# Tuning a nanobody against a Streptomyces SCP2 domain-containing protein

The target is an SCP2 domain-containing protein from Streptomyces.

Target sequence: MAARTHDFRELRKLTEGRSAEEVEAAAVEACGGVDEVLDAVFTAYRDAFDPQRAGDAQGEFQFDVTTSAGTRQYTVAVGEGRCEARRGPGAPATAVTTVGLGNLLLMAAGEVTGFRLYGKKLLTTEGDLTAAIGFKDWFVFG

Starting nanobody, numbered sequentially along the chain rather than by an antibody scheme: QVQLQESGGGLVQAGGSLRLSCAASGSISSEDDMGWYRQAPGKQREFVAISNVGTSHVAGSVKGRFTISRDNAKNTVYLQMNSLEPEDTAVYYCNVYIFGVDYWGQGTQVTVSA

Co-folded model of the target and the binder:
């Protein structure tokens, strides 16, 4: 597993000093494929969810992740103090964020913010941008 | 180590304006996200506005009334609040996000009377 849910130090070891392309390659090598990396990343998001921080937040946050092996869809669903992560599109999506796998990992490690990537056009969001920006606030990464 | 100092809060009548300022000191880059959150009594802290080099966004609930701006040379972010409503009453917190860590100011009270 390339990343641990609450261990920023372990994820940062993978990402530190590396470009997005280098990070993707290292993670795929460690996990055995893009799908394995993505399952681990979205499981880590689910497990980092903090209901206290999220409060009344609700939504289906779809991620279209571009990888060296093609684009993959994951959805993080938040509501009623719970968080689920699944493969596939939102039903319906509150926001759809498109980002590369390497940049997703850098973002999860805290090396770059989603908003910075958005400003550099390395991440795009359709739908409720306010909700997408606030999304990170509901998770505690260690 | 980062320190944030908010100013500009106070009491204002509905329809009025206030301008909040937040100066950041310490190890901060002009490319770090800076922004504003608020917390009304009995509510969770909520996002208000965010700024990064060349890009900004304000929450839908305050769009058209609030504007965020930033002076990168001074590491200072501003929140211009116009057409204030009693529902805007809250403690406003300055925020900067660096390497996965949120830094918060002490907050400044904004009270909007009917």
């Amino acid at each position: 597993m390339a990343a641990r849910t609450h261990d920023f130090r372990e994820l940062r070891k993978l990402t530190e000093g590396r470009s997005a392309e280098e990070v993707e390659a290292a993670a795929v090598e460690a996990c055995g494929g893009v799908d394995e990396v993505l399952d681990a990343v979205f499981t880590a998001y689910r497990d980092a969810f903090d209901p206290q921080r999220a409060g009344d937040a609700q939504g289906e946050f779809q991620f279209d992740v571009t990888t060296s092996a093609g684009t993959r869809q994951y959805t993080v669903a938040v509501g009623e103090g719970r968080c689920e992560a699944r493969r596939g599109p939102g039903a319906p999506a509150t926001a759809v964020t498109t980002v590369g796998l390497g940049n997703l990992l850098l973002m999860a490690a805290g090396e770059v913010t989603g908003f910075r990537l958005y400003g550099k056009k390395l991440l795009t969001t359709e739908g409720d941008l306010t909700a997408a920006i606030g999304f990170k606030d509901w998770f505690v990464f260690g | 180590q980062v320190q944030l100092q908010e100013s500009g809060g106070g009491l204002v009548q509905a329809g009025g304006s206030l301008r909040l300022s937040c100066a950041a000191s310490g190890s901060i880059s002009s490319e770090d996200d800076m922004g504003w959150y608020r917390q009304a009594p009995g509510k969770q802290r909520e996002f208000v506005a965010i700024s990064n080099v060349g890009t900004s966004h304000v929450a839908g609930s305050v769009k058209g009334r609030f504007t965020i701006s930033r002076d990168n040379a001074k590491n200072t972010v501003y929140l211009q609040m116009n057409s204030l409503e009693p529902e805007d009453t809250a403690v406003y917190y300055c925020n900067v996000y660096i390497f996965g860590v949120d830094y918060w100011g002490q907050g400044t009270q904004v009270t909007v009377s009917a």

Nothing here was measured: the structures are modelled, and every verdict on binding comes from how a computation scores the predicted interface.

## CDR1 and CDR2 around Thr113, Phe115 and Thr130

Step 1 combines Glu31→Asp and Asp33→Val, both in CDR1, and is predicted to be severely damaging, so the template stays as it was. In the template, the binder's Asp33 hydrogen-bonds to the target's Thr113 and rests against it. Val33 keeps the touch but loses the bond, probably because its side chain has no polar group. Asp31 gains a salt bridge with the target's Arg116, which evidently does not make up the difference.

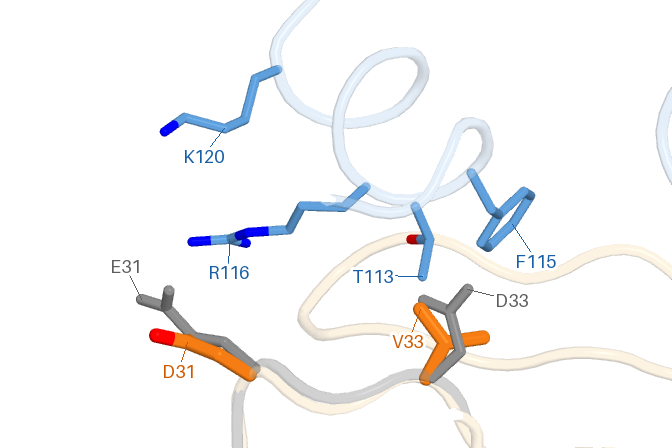
Glu31→Asp and Asp33→Val near target residues Thr113, Phe115, Arg116 and Lys120, with the old side chains gray, the new ones orange and the target blue. Here and below, any dashes link polar atoms that lie close in one sampled model; a bond that most other predictions lack is treated as absent in the text.

Step 2 brings His57→Tyr in CDR2 and Phe99→Gln in CDR3, and is predicted to strengthen binding; both mutations enter the template. His57 already sits against the target's Phe115, Leu129 and Ile133 and hydrogen-bonds to Thr130. Tyr57 keeps all of that, and adds side-chain contact with Thr130 and a bond to its backbone. Residue 99 has only slight contact with the target before and after. A larger ring that still carries a polar group plausibly suits this mixed pocket, though the pair was tested together.

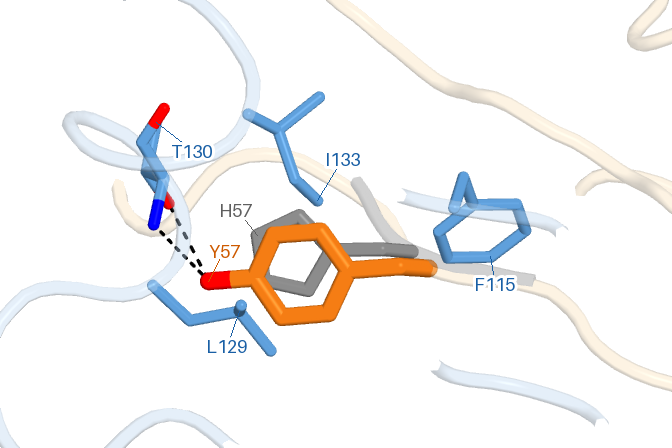
His57→Tyr beside target residues Phe115, Leu129, Thr130 and Ile133.

Step 3 tries Asp33→Ser with Tyr57→Phe, and is predicted to weaken binding drastically. The template is unchanged. No reliable pose comes out, so there are no new contacts to read. At stake are Asp33's bond to Thr113 and Tyr57's bonds to Thr130; Phe57 cannot make the latter, since it lacks the hydroxyl. Which mutation does more harm is unresolved.

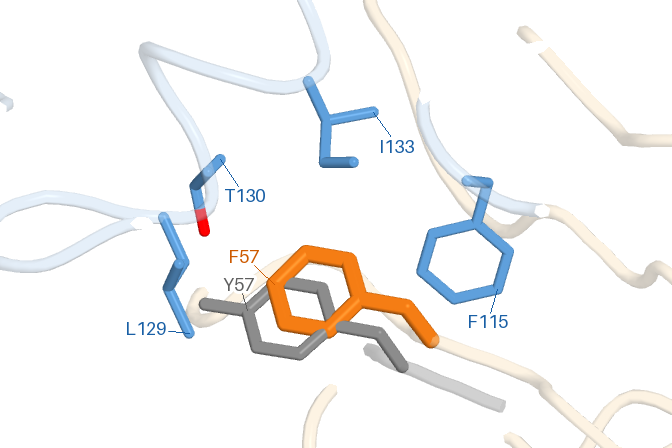
Tyr57→Phe beside target residues Phe115, Leu129, Thr130 and Ile133.

Step 4 places Asn52→Arg and Tyr57→Asp together in CDR2. This too is predicted to be heavily damaging, and neither is kept. Asn52 lies against the target's Phe115 and Arg116, so Arg52 would probably set two positive charges near each other, while Asp57 would put a charge where an aromatic ring meets Leu129 and Ile133. The model finds no dependable pose to test either idea.

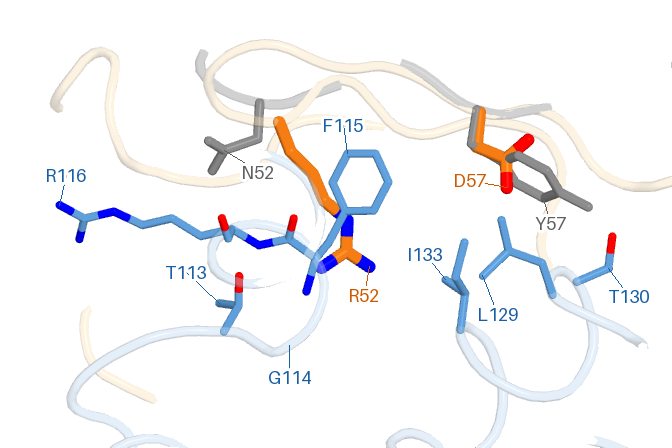
Asn52→Arg and Tyr57→Asp, laid onto the earlier design's pose, near target residues including Phe115, Arg116, Leu129 and Thr130.

Step 5 joins Asp33→His in CDR1 to Tyr97→Asp in CDR3; the pair is predicted to be strongly damaging and is dropped. Tyr97 rests on the target's Thr113, the same residue that Asp33 bonds. The much smaller Asp97 likely gives up most of the ring's contact surface, but the pose is lost and the two effects cannot be separated.

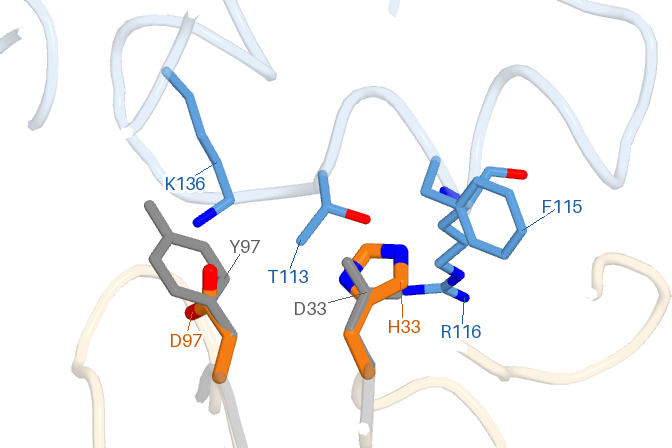
Asp33→His and Tyr97→Asp, laid onto the earlier design's pose, near target residues Thr113, Phe115, Arg116 and Lys136.

## The CDR2 edge and the CDR1 contact with Arg116

Step 6 is a single mutation, Val58→Tyr in CDR2, predicted to weaken binding severely; Val58 stays. That is a large effect for a residue that only grazes the target's Thr130. The contacts do not explain it, though the added bulk may be hard to accommodate.

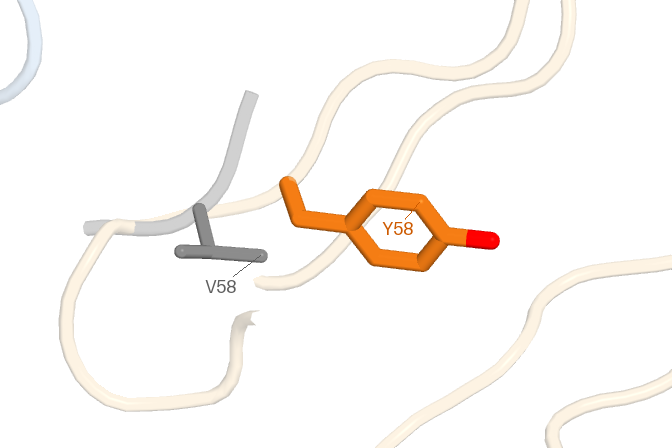
Val58→Tyr, with no target residue close enough to be drawn.

Step 7 returns to CDR1 with Glu31→Asp and Asp33→Arg, and is predicted to be severely damaging, leaving the template alone. Here the template's Glu31 forms a salt bridge with the target's Arg116, and Asp33 bonds Thr113 while touching Phe115. Swapping Asp33 for Arg reverses the charge in a region that already holds Arg116, a likely source of repulsion. The shared change at position 31 leaves the blame open.

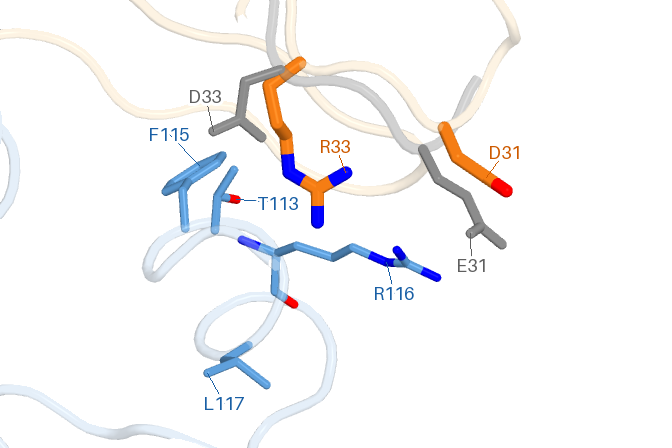
Glu31→Asp and Asp33→Arg, laid onto the earlier design's pose, near target residues Thr113, Phe115, Arg116 and Leu117.

Step 8 pairs Asp33→Asn with Ser56→Gly and is predicted to be tolerated, with no clear change; the template is kept. Asn33 retains the hydrogen bond to Thr113 and the contacts with Thr113 and Phe115. Residue 56 makes only slight contact with Phe115 either way. Asn is close to Asp in size and still polar, which suggests that the negative charge itself matters little here.

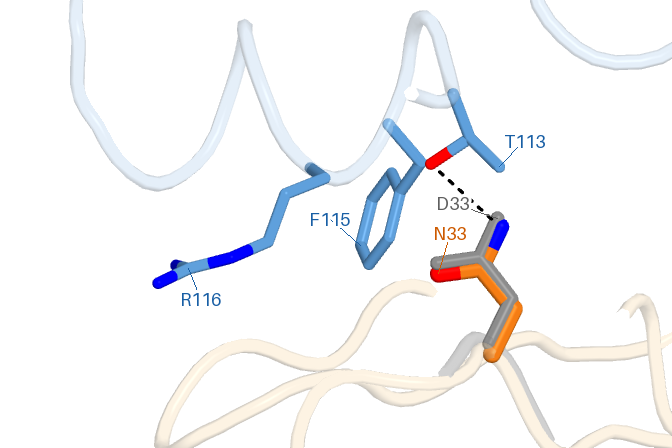
Asp33→Asn near target residues Thr113, Phe115 and Arg116.

Step 9 tests Glu31→Tyr alone, and it is predicted to be strongly damaging, so Glu31 remains. Tyr31 still lies against the target's Arg116, but the salt bridge is gone, and the binder's Asn52 loses its own contact with Arg116. An uncharged ring probably cannot replace the opposite charge that Arg116 pairs with.

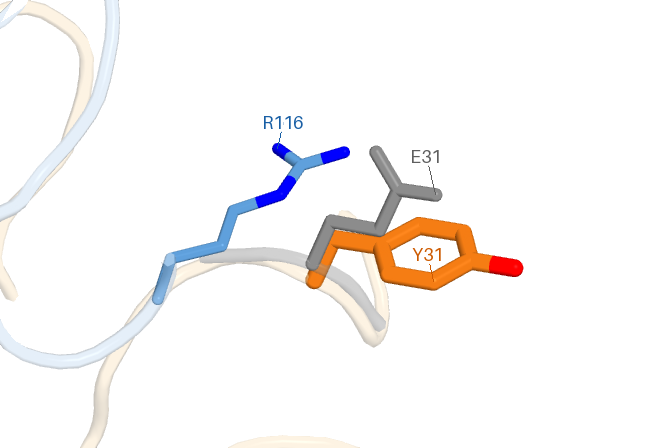
Glu31→Tyr beside the target's Arg116.

## CDR3 by Phe141 and the tip of CDR2

Step 10 introduces Gly100→Asn in CDR3, which is predicted to be advantageous and joins the template. Gly100 has only a glancing contact with the target's Gly110. Asn100 reaches further: its side chain hydrogen-bonds to the backbone of Ala108 and touches Gly110 and Phe141. Having a polar side chain where there was none is the likely gain.

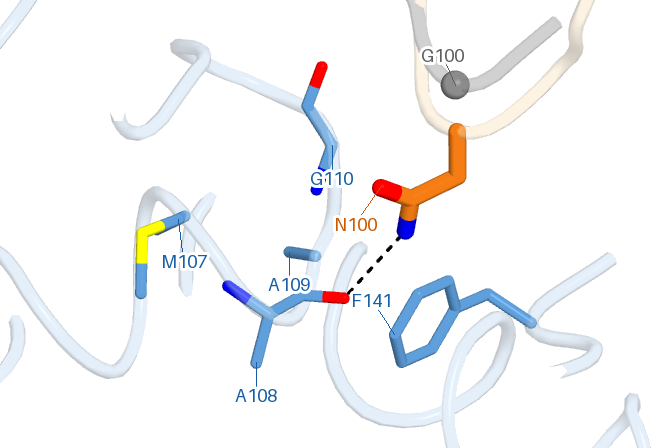
Gly100→Asn near target residues Met107, Ala108, Ala109, Gly110 and Phe141.

Step 11 sets Gly54→Asp at the tip of CDR2 and Tyr97→Phe in CDR3. The pair is predicted to strengthen binding, and both are carried forward. Gly54 has no steady contact; Asp54 touches the target's Gly119 and forms a salt bridge with Lys120, a natural match of opposite charges. Phe97 gives up Thr113, keeps Lys136 and gains Phe141, while Asp33 picks up Phe115. How the benefit divides is unknown.

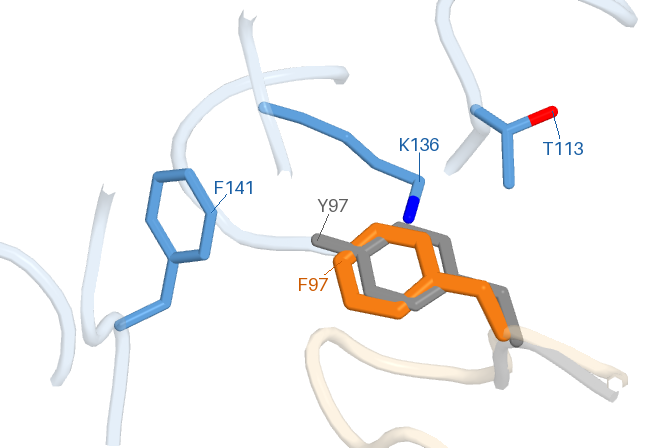
Tyr97→Phe near target residues Thr113, Lys136 and Phe141.

Step 12 changes CDR2 twice, Ile50→Leu and Tyr57→Lys, and is predicted to be severely damaging; neither is adopted. Ile50 sits against the target's Phe115, and Tyr57 holds Phe115, Leu129, Thr130 and Ile133. Lys57 would lose the aromatic ring and add a charge beside greasy residues, the likelier problem of the two, but no trustworthy pose remains to confirm it.

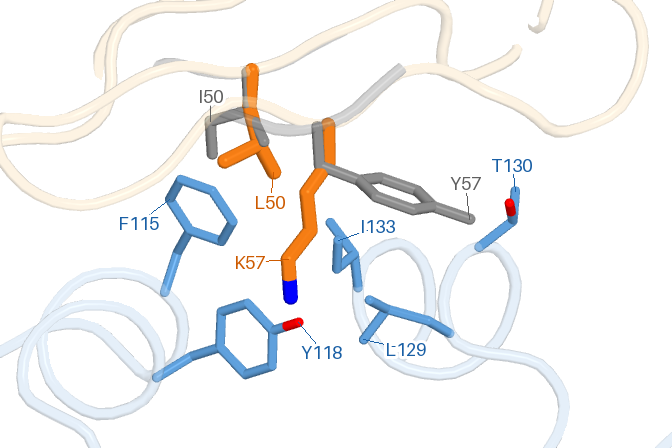
Ile50→Leu and Tyr57→Lys, laid onto the earlier design's pose, near target residues Phe115, Tyr118, Leu129, Thr130 and Ile133.

Step 13 is Asn100→Gly, predicted to weaken binding, so Asn100 stays. Gly100 forms a backbone-to-backbone hydrogen bond with the target's Gly110, but the side-chain bond to Ala108's backbone and the contact with Phe141 vanish. Phe97 also shifts, trading Lys136 and Phe141 for Thr113. Losing the Asn side chain seems to cost more than the new backbone bond returns.

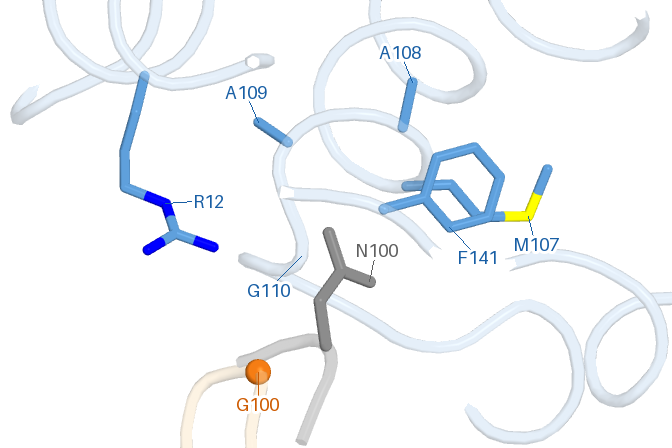
Asn100→Gly near target residues Arg12, Ala108, Gly110 and Phe141.

Step 14 makes Asp54→Phe, predicted to be tolerated with no clear change either way; the template keeps Asp54. The salt bridge with Lys120 goes, yet Phe54 spreads over the target's Arg116, Gly119 and Lys120, and the binder's Asp32 gains a salt bridge with Arg116. Broader contact may offset the lost charge pairing.

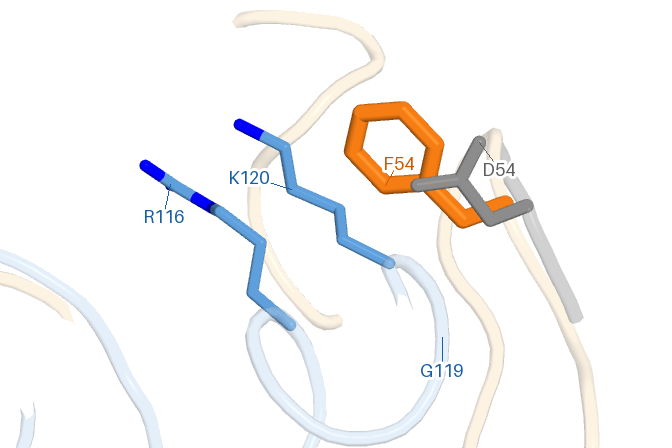
Asp54→Phe near target residues Arg116, Gly119 and Lys120.

## Charge partners and the central CDR2 contacts

Step 15 alters Glu31→Gln and Asn52→Ile, and is predicted to weaken binding drastically; both are rejected. Gln31 has no charge to pair with the target's Arg116, and Ile52 swaps a polar side chain for a greasy one beside that same arginine. Either could plausibly hurt, and the model offers no reliable pose to decide.

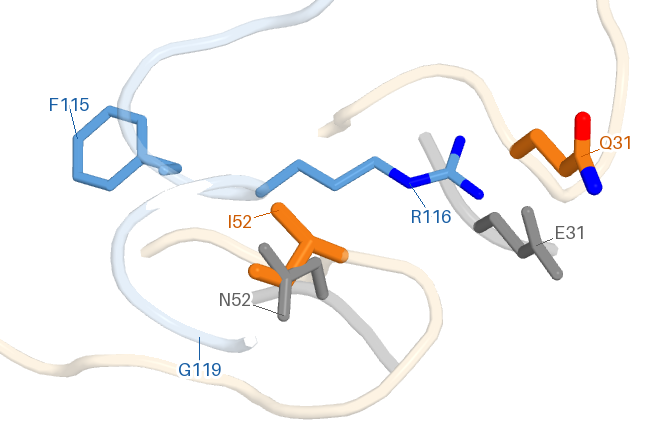
Glu31→Gln and Asn52→Ile near target residues Phe115, Arg116 and Gly119.

Step 16 combines Ile50→Thr and Asp54→Gln, predicted to be severely damaging, and the template holds. Thr50 is smaller and more polar than the Ile that meets the target's Phe115, and Gln54 lacks the charge that pairs with Lys120. The pose is lost, and the two causes stay entangled.

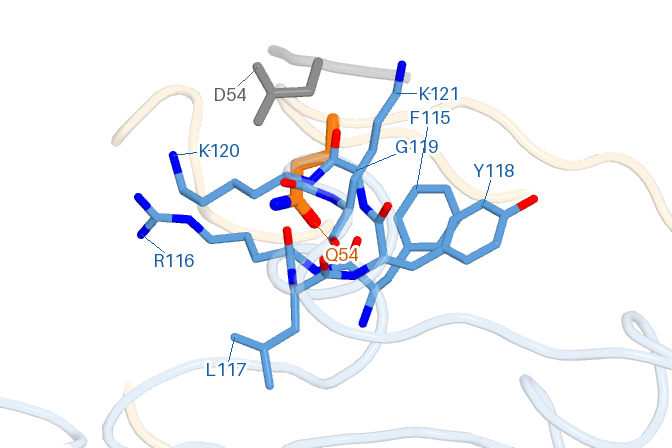
Asp54→Gln, laid onto the earlier design's pose, near target residues including Arg116, Gly119 and Lys120.

Step 17 replaces a CDR3 acid, Asp102→Ile, and is predicted to be damaging, so Asp102 is retained. Its salt bridge with the target's Lys136 disappears, leaving Ile102 with a faint contact to Asp137. Phe47 gains Thr130, but Gln44 loses its bond to the backbone of Gln52. The missing charge is the simplest explanation.

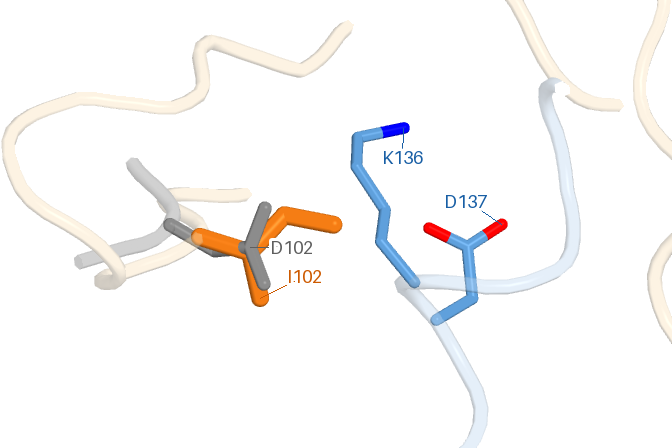
Asp102→Ile near target residues Lys136 and Asp137.

Step 18 joins Tyr57→Phe to Phe97→Ile, and is predicted to weaken binding; neither is taken up. Phe57 keeps every side-chain contact but loses both hydrogen bonds to Thr130, as expected without a hydroxyl. Ile97 trades the target's Phe141 for Thr113, and Asn100 loses its bond to Ala108, although Tyr37 gains one to Lys136. The shares are not separable.

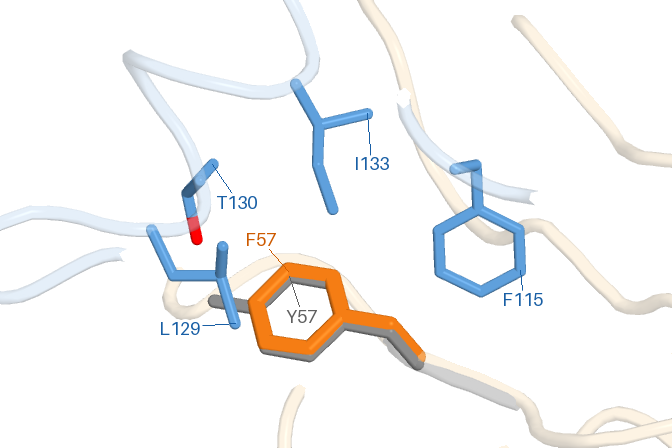
Tyr57→Phe beside target residues Phe115, Leu129, Thr130 and Ile133.

The best design is therefore the template from step 11, with His57→Tyr, Phe99→Gln, Gly100→Asn, Gly54→Asp and Tyr97→Phe, and it is predicted to bind far more strongly than the start.

Final nanobody: QVQLQESGGGLVQAGGSLRLSCAASGSISSEDDMGWYRQAPGKQREFVAISNVDTSYVAGSVKGRFTISRDNAKNTVYLQMNSLEPEDTAVYYCNVFIQNVDYWGQGTQVTVSA

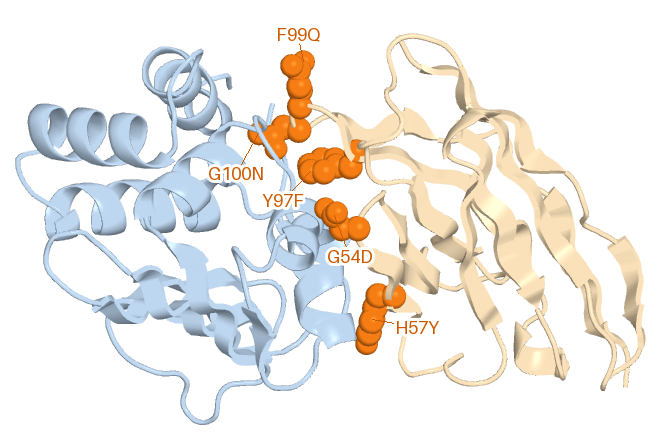
The whole final complex, with the target pale blue, the binder pale orange and the side chains that differ from the start shown as orange spheres.

## What this target wants from a binder

The predictions favor a CDR2 centered on Tyr57, an aromatic ring with a hydroxyl that meets Phe115, Leu129 and Ile133 while bonding Thr130. Phe, Asp and Lys all lose there, though always alongside another mutation. Ile50 against Phe115 and Asn52 against Phe115 and Arg116 look worth keeping, on similarly paired evidence. Val58 should not become Tyr.

In CDR1, position 33 favors Asp or Asn, which can bond Thr113; Val, Ser, His and Arg all fail in pairs. Position 31 favors Glu opposite Arg116, and the loss with Tyr alone is the clearest support.

In CDR3, Asn100 is the best-supported choice, since adding it helps and removing it hurts. Asp102 suits Lys136. Phe97 fits beside Lys136 and Phe141, but its advantage over Tyr arrived together with Asp54. At position 54, Asp and Phe come out about even, so either charge or broad contact may serve near Lys120.

Overall, the predictions favor acids facing Arg116, Lys120 and Lys136, and advise against putting charges into the pocket around Tyr57.